# Nanobody swaps against a Pseudomonadota nucleotidyl transferase domain protein

Target, polymerase nucleotidyl transferase domain-containing protein from Pseudomonadota: MKRLPIDQETLKNLCQKYRIRRLALFGSVLKGTENLDSDIDLIVEFYQDTQPTLFDLVMMEEAFSKLMKRPVDLRTPAELSRYFRKQVLEEAEVQYESA

Starting nanobody, the binder (both chains numbered sequentially as shown): QVQLVESGGGLVQAGGSLRLSCAASGRITSSFDFGWFRQAPGKEREIVGAIDWSDGITYYADSVRGRVTISRDYAQNTVYLQMNSLKPEDTAVYYCAALDRREYEEKRGPRVKIYWGQGTQVTVSS

Structure prediction before any mutation:
């Protein structure tokens, strides 16, 4: 199981701040790469009453990237190809999930 | 390759109104989103609202909902922020922002960039 290069308490605090319900690591399956030396690909799910703008998503990417010291790409499930969405979600490794 | 210039800031009494303008130049396409942000002293920059350049659909942060309106003038490449019922807590530097949605969706090559203006000060006196 791969872990994000970030302190777990810091990760929890950021996810709570951004109203993230679930955050999961993916990428090697979709990109066909064995390493993550370029980007960290995350699937982000928000609470139902939260509707982030694209600005919010890009700024969240920047905040996570700064703390993880690597570029972070955030994707919502809706942004995944419908042909690969189920597989990606099933194979993603959860890094944070609220109760 | 995109430049944003805000104007219209100043000093206004609580309860008053103010209209900010953001003049955009450079390569503006239909895939752009524009936003207004603000940063009060000692606080993080926060979104006020956003507008899709092509269809004019808007979003507003809860803290300003009902008091602000974002609009655009397609012919003048200008985005506006109309602020009404201003409160002292609205005092901040206001920034115009833009990003190309297509660049975000493609996520290949150059990283997605948010273009920022230099900001315009709004001060609301009690």
């Amino acid at each position: 199981m791969k872990r994000l290069p970030i302190d777990q308490e810091t990760l929890k605090n950021l996810c709570q701040k951004y109203r993230i319900r679930r955050l999961a690591l993916f990428g090697s399956v979709l990109k066909g790469t064995e390493n993550l030396d370029s980007d960290i690909d995350l699937i982000v799910e928000f609470y139902q009453d939260t509707q982030p703008t694209l600005f919010d998503l890009v700024m969240m990417e920047e905040a996570f990237s700064k703390l993880m010291k690597r570029p972070v790409d955030l994707r919502t499930p809706a942004e995944l190809s419908r042909y690969f969405r189920k597989q990606v979600l099933e194979e993603a490794e959860v890094q944070y999930e609220s109760a | 390759q995109v430049q944003l210039v805000e104007s219209g800031g100043g000093l206004v009494q609580a309860g008053g109104s103010l209209r900010l303008s953001c003049a955009a130049s450079g390569r503006i396409t239909s895939s752009f989103d524009f936003g207004w942000f603000r940063q009060a002293p000692g606080k993080e920059r926060e979104i006020v609202g956003a507008i899709d350049w092509s269809d004019g659909i808007t979003y507003y942060a809860d803290s300003v909902r009902g008091r602000v309106t974002i609009s655009r003038d397609y012919a003048q490449n200008t985005v506006y922020l109309q602020m009404n019922s201003l409160k002292p807590e609205d005092t901040a530097v206001y920034y115009c922002a833009a990003l190309d949605r297509r660049e975000y969706e493609e996520k290949r090559g150059p990283r997605v960039k948010i273009y920022w203006g230099q900001g315009t000060q709004v001060t609301v006196s009690s």

Every effect below rests on how a structure prediction model scores the interface, and the structures are computed too; nothing here was measured.

## 1. L99F (CDR3)

What L99F does, basically, is reduce predicted binding. In the template, the binder's Leu99 packs against Leu54 and Phe55 of the target, a greasy helical patch. The Phe99 variant has no pose reliable enough to read contacts from, so the cause stays open. One inference is size: phenylalanine is also hydrophobic, but bulkier than leucine, and may not fit here. The template keeps Leu99.

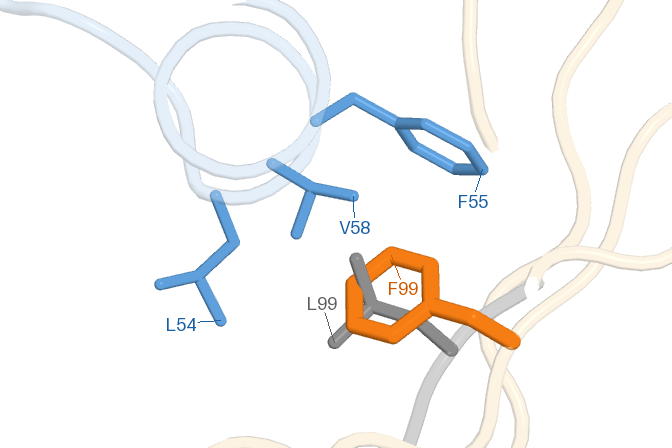
Close-up of L99F, with the old side chain in gray, the new one in orange and target residues Leu54, Phe55 and Val58 in blue. Dashes in these pictures mark polar contacts in a single prediction; the description keeps to bonds found in a majority of the models.

## 2. A97V (CDR3)

If A97V were made, binding of this binder to the target would probably be untouched. Ala97 rests on the target's Phe55, and Val97 does the same. Both side chains are small and nonpolar, which likely explains why the exchange costs nothing and earns nothing. The template stays with Ala97.

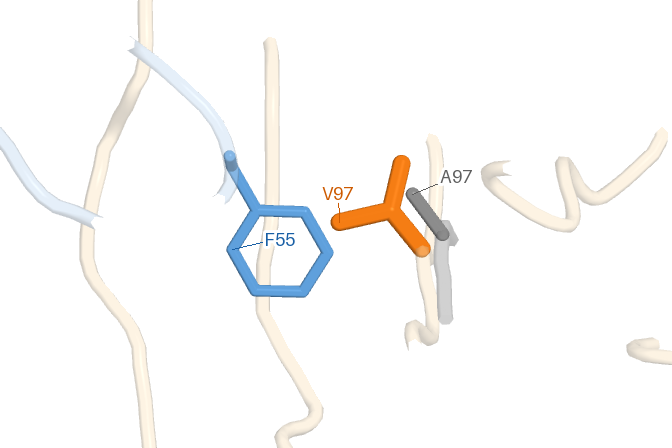
Close-up of A97V beside target residue Phe55.

## 3. D52E/R101K (CDR2 and CDR3)

Our model suggests that D52E/R101K enhances recognition of the target. The contacts don't show why. Residue 52 has no lasting contact with the target as either Asp or Glu, and residue 101 lies against the target's Leu54 as either Arg or Lys. Each swap also preserves its charge. Since the two were made together, neither can claim the gain. Both are carried forward, so the template now has Glu52 and Lys101.

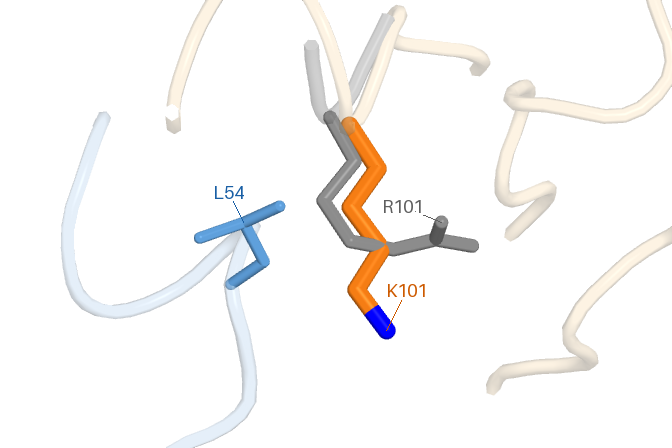
Close-up of R101K beside target residue Leu54.

## 4. F34I/L99D (CDR1 and CDR3)

What F34I/L99D does, basically, is cut predicted binding severely. In the template, Phe34 only grazes the target's Phe55, while Leu99 packs on Leu54 and Phe55. The variant's pose is too uncertain to read. The likelier culprit is Asp99, which would put a negative charge where the target offers hydrophobic side chains, but F34I was not tested alone. Neither swap is kept.

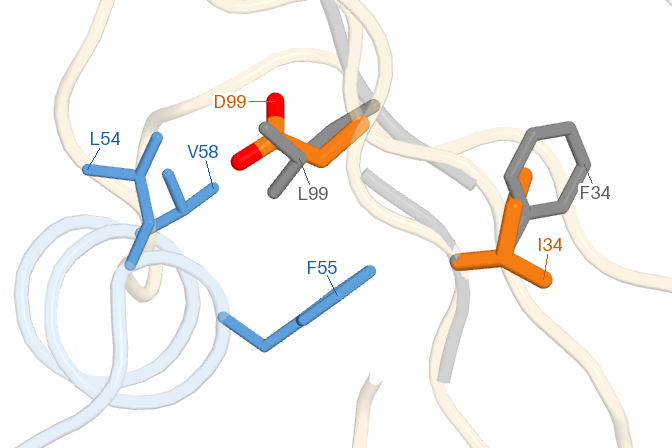
Close-up of F34I/L99D, with the variant laid onto the earlier design's pose and target residues Leu54, Phe55 and Val58 drawn.

## 5. D33Y/I114F (CDR1 and CDR3)

If D33Y/I114F were made, binding of this binder to the target would probably be compromised. You wouldn't guess it from the contacts. Asp33 touches Phe55 on the target, and Tyr33 adds Leu54. Ile114 and Phe114 both cover Phe55, Val58 and Met59. The binder's Tyr104 even gains a hydrogen bond to Glu61. The contact list leaves the loss unexplained, and the pair can't be separated. The template keeps Asp33 and Ile114.

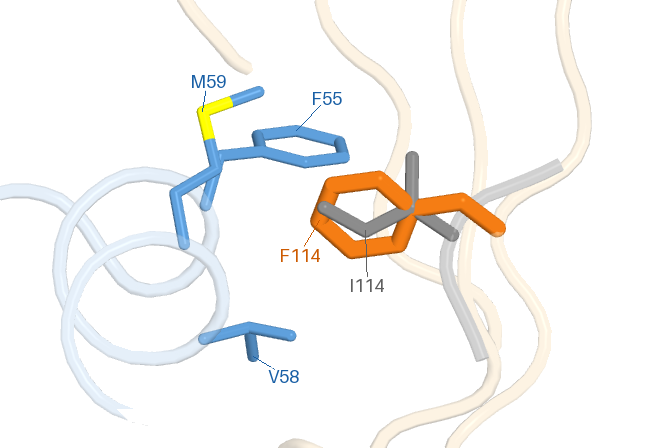
Close-up of I114F beside target residues Phe55, Val58 and Met59.

## 6. Y59F/A97L (CDR2 and CDR3)

Our model suggests that Y59F/A97L hinders recognition of the target. Again the contacts look unchanged: residue 59 packs on the target's Thr53 as Tyr or Phe, and residue 97 packs on Phe55 as Ala or Leu. Y59F removes a hydroxyl and A97L adds bulk, but nothing here says which matters. Tyr59 and Ala97 stay in the template.

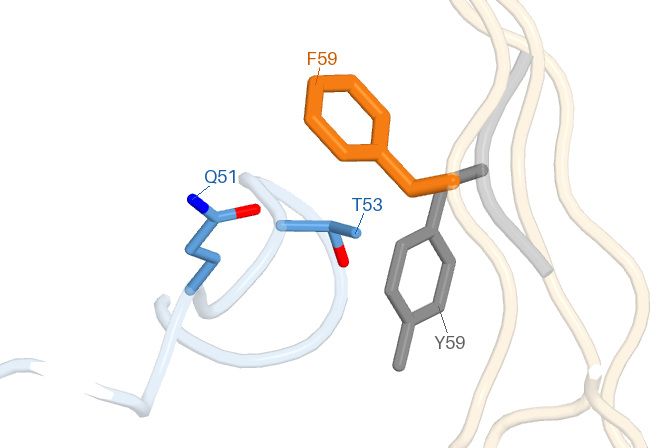
Close-up of Y59F beside target residues Gln51 and Thr53.

## 7. Y59A/I114M (CDR2 and CDR3)

What Y59A/I114M does, basically, is reduce predicted binding. Tyr59 packs on the target's Thr53, whereas Ala59 hardly reaches it. Met114 keeps Phe55 and Val58 but gives up Met59, which Ile114 also covers. There are gains elsewhere: Tyr104 packs on Glu61, and Arg108 forms a salt bridge with Glu79 and a side-chain hydrogen bond to the backbone of Leu74. They evidently don't compensate. Lost coverage from the much smaller Ala59 may contribute, though the swaps came as a pair. The template is unchanged.

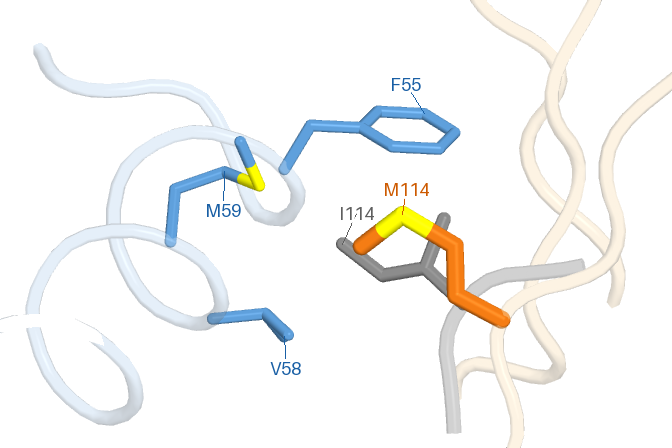
Close-up of I114M beside target residues Phe55, Val58 and Met59.

## 8. Y104T/R111K (both CDR3)

If Y104T/R111K were made, binding of this binder to the target would probably be badly compromised. Both template residues are busy. Tyr104 packs on Leu54 and Val58, and its side chain hydrogen-bonds to Glu79 and the backbone of Leu74. Arg111 forms salt bridges with Asp39 and Asp73, packs on Pro71, and hydrogen-bonds to the backbone of Val72. The variant gives no trustworthy pose. Threonine is probably too small to replace tyrosine's contacts, while lysine at least keeps the positive charge, but the shares of blame are unknown. Tyr104 and Arg111 remain.

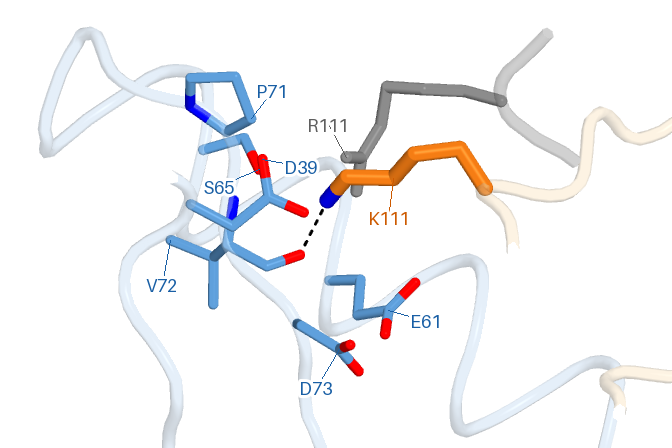
Close-up of R111K, with target residues Asp39, Glu61, Ser65, Pro71, Val72 and Asp73 drawn.

## 9. F34Y (CDR1)

Our model suggests that F34Y does not affect recognition of the target. Phe34 makes only slight contact with the target's Phe55, and Tyr34 makes the same slight contact. With so little at stake, an added hydroxyl on a similar aromatic ring plausibly changes nothing. The template keeps Phe34.

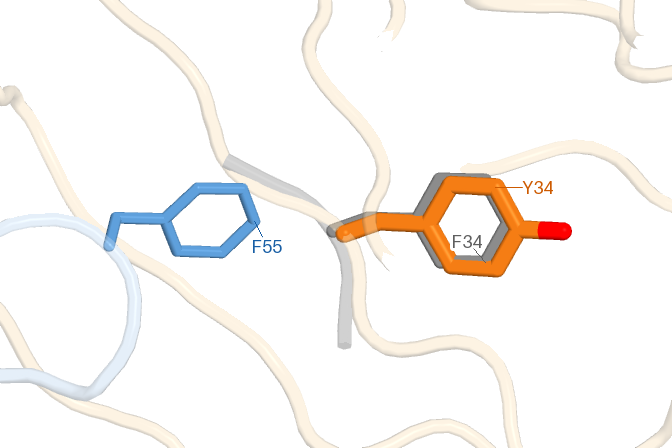
Close-up of F34Y beside target residue Phe55.

## 10. L99V (CDR3)

What L99V does, basically, is leave predicted binding as it was. Val99 still packs on Leu54 and Phe55, as Leu99 does. Two neighbors pick up contacts, Pro110 with Ser65 and Val112 with Val58, without a visible benefit. Valine is smaller than leucine but equally nonpolar, which probably suits this greasy patch well enough. Leu99 stays for now.

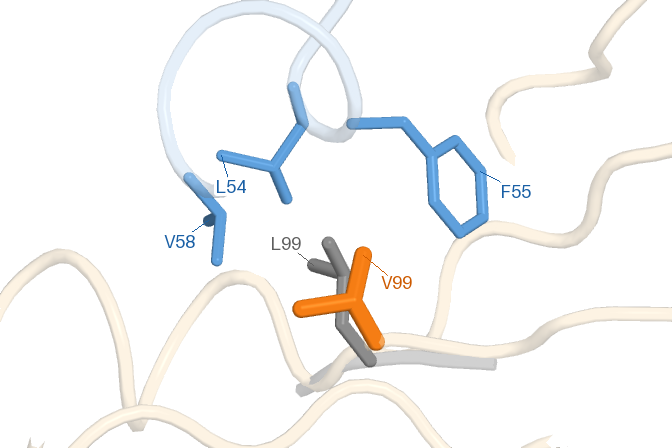
Close-up of L99V beside target residues Leu54, Phe55 and Val58.

## 11. P110G (CDR3)

If P110G were made, binding of this binder to the target would probably be improved. Pro110 has no lasting contact in the template, while Gly110 lightly touches Glu61, Glu62, Ser65 and Val72. Nearby, Leu99 now reaches Val58, and Arg108 gains a salt bridge with Glu61 and a side-chain hydrogen bond to the backbone of Leu74. A plausible reading is that glycine, with no side chain to accommodate, lets this stretch sit closer. The template now carries Gly110.

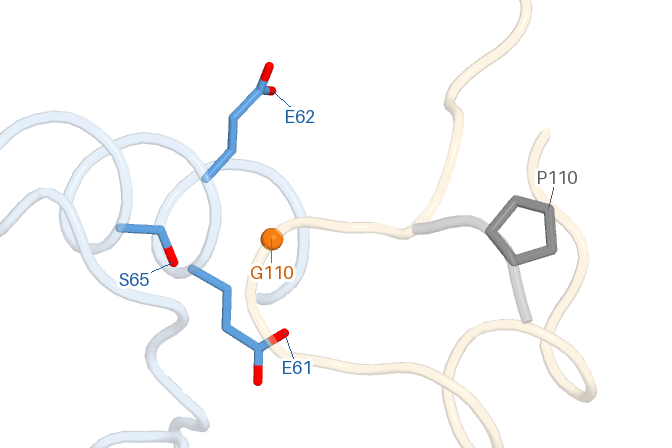
Close-up of P110G, with the old binder laid onto the new pose and target residues Glu61, Glu62 and Ser65 drawn.

## 12. D33T (CDR1)

Our model suggests that D33T does not affect recognition of the target. In the current template, Asp33 just brushes Leu54 and Phe55. Thr33 packs more firmly on Phe55, but Ala50 in CDR2 loses its own contact with that same residue. The trade may simply cancel out. Asp33 is retained.

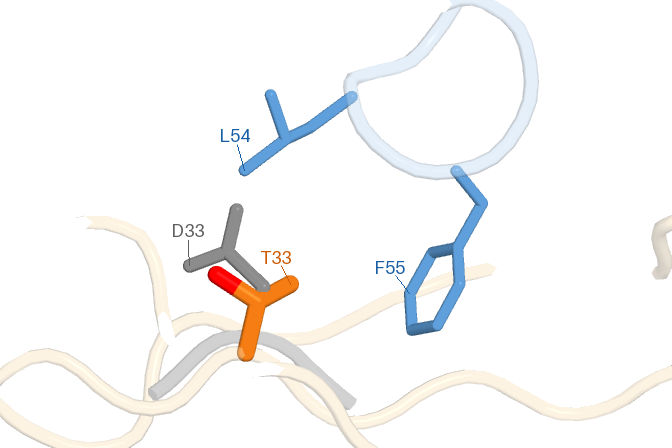
Close-up of D33T beside target residues Leu54 and Phe55.

## 13. Y104Q (CDR3)

What Y104Q does, basically, is cut predicted binding severely, and this time the swap is alone. Tyr104 packs on Leu54 and Val58; Gln104 holds only Leu54. The whole pose shifts, and Leu99 loses Val58, Lys101 loses Leu54, and Arg108 loses its salt bridge with Glu61. Glutamine is polar and lacks the aromatic ring, so it is probably a poor stand-in against this hydrophobic surface. Tyr104 stays.

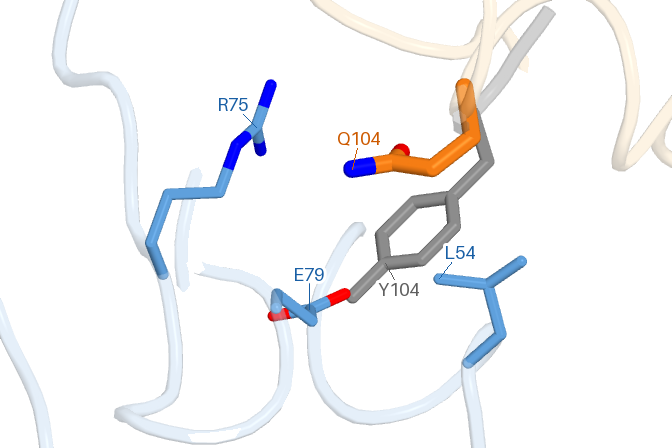
Close-up of Y104Q, with the old binder laid onto the new pose and target residues Leu54, Arg75 and Glu79 drawn.

## 14. G110Q (CDR3)

If G110Q were made, binding of this binder to the target would probably be compromised. Gly110's light contacts with Glu61, Glu62, Ser65 and Val72 give way to a faint one with Asp39. Leu99 loses Val58, Gly109 loses its backbone hydrogen bond to Glu61, and Arg108 swaps its salt bridge with Glu61 for packing on Arg75, a residue of like charge. The larger side chain probably cannot sit as close as glycine does. Gly110 stays.

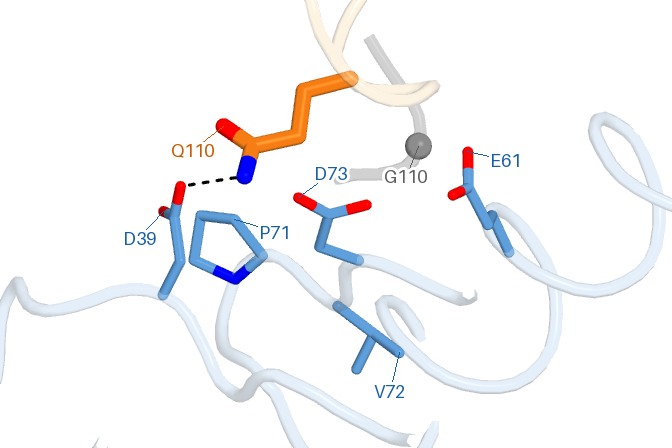
Close-up of G110Q, with the old binder laid onto the new pose and target residues Asp39, Glu61, Pro71, Val72 and Asp73 drawn.

## 15. Y59E/G110L (CDR2 and CDR3)

Our model suggests that Y59E/G110L strongly hinders recognition of the target. Tyr59 packs on Thr53, but Glu59 only skims Gln51 and Thr53. Leu110 has no steady contact at all. Leu99 loses Val58, and Arg108 loses both its salt bridge with Glu61 and its hydrogen bond to the backbone of Leu74; a new hydrogen bond from Tyr104 to Glu79 doesn't make up for it. Bulk at 110 is again a reasonable suspect, but Y59E may share the blame. The template keeps Tyr59 and Gly110.

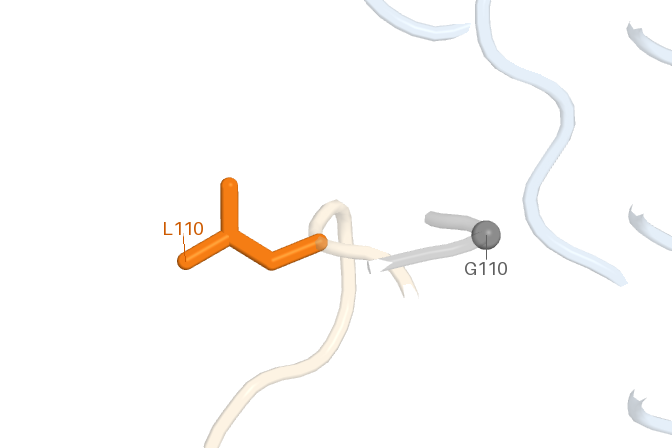
Close-up of G110L, with the old binder laid onto the new pose and no target residue close enough to be drawn.

## 16. L99V/V112A (both CDR3)

What L99V/V112A does, basically, is boost predicted binding. Val99 keeps Leu99's contacts with Leu54, Phe55 and Val58, and Ala112 still packs on Val58, as Val112 does. Around them, Asp33 packs on Leu54, and Tyr104 adds Leu57 and Glu61. Two smaller nonpolar side chains may allow a snugger fit. L99V alone was neutral, but in the template that still had Pro110, and V112A was never isolated, so the credit stays shared. Both swaps enter the template.

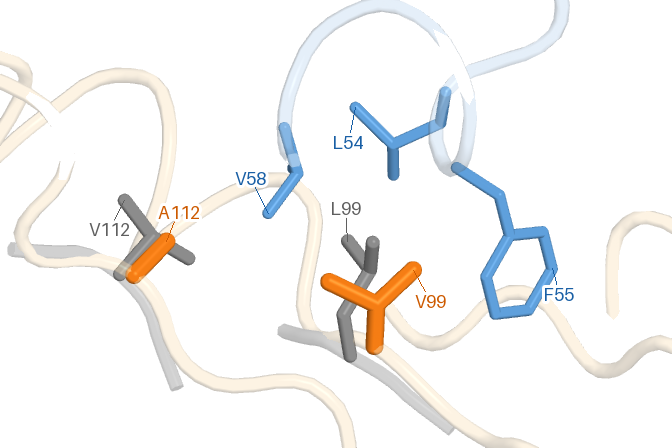
Close-up of L99V/V112A beside target residues Leu54, Phe55 and Val58.

## The overall best

The last template is the best of the series, predicted to be far better than the start. It carries D52E, L99V, R101K, P110G and V112A: QVQLVESGGGLVQAGGSLRLSCAASGRITSSFDFGWFRQAPGKEREIVGAIEWSDGITYYADSVRGRVTISRDYAQNTVYLQMNSLKPEDTAVYYCAAVDKREYEEKRGGRAKIYWGQGTQVTVSS

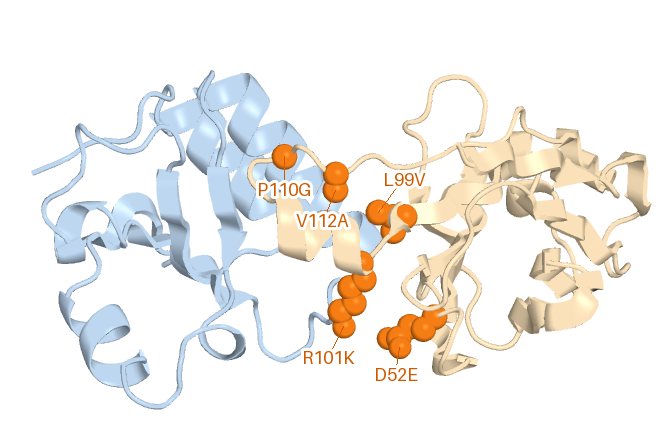
The whole final complex, with the target in pale blue, the binder in pale orange and the side chains that differ from the start as orange spheres.

## What this target wants from a binder

The predictions favor a compact, nonpolar CDR3 surface against the target's Leu54, Phe55, Val58 and Met59. At 99, leucine or valine serves, phenylalanine does worse, and aspartate came with a steep loss in a pair. Position 97 accepts alanine or valine; leucine is doubtful. Ile114 is best left alone, since Phe and Met both appeared in losing pairs.

Tyr104 looks hardest to replace: glutamine alone is very costly, and threonine fared as badly alongside R111K. Position 110 favors glycine over proline or glutamine, and leucine also did poorly in a pair. Tyr59, over Thr53, is worth keeping, although its replacements were only ever tested in pairs.

The target's acidic residues call for positive charge. In the final model, Arg108 pairs with Glu61 and Glu79, despite lying near Arg75, and Arg111 pairs with Asp39. On the other side, the binder's Glu44 pairs with the target's Lys17. Arg108 and Glu44 were never varied, so their importance is inferred from contacts alone. CDR1 looks more forgiving: F34Y and D33T are both predicted to be neutral.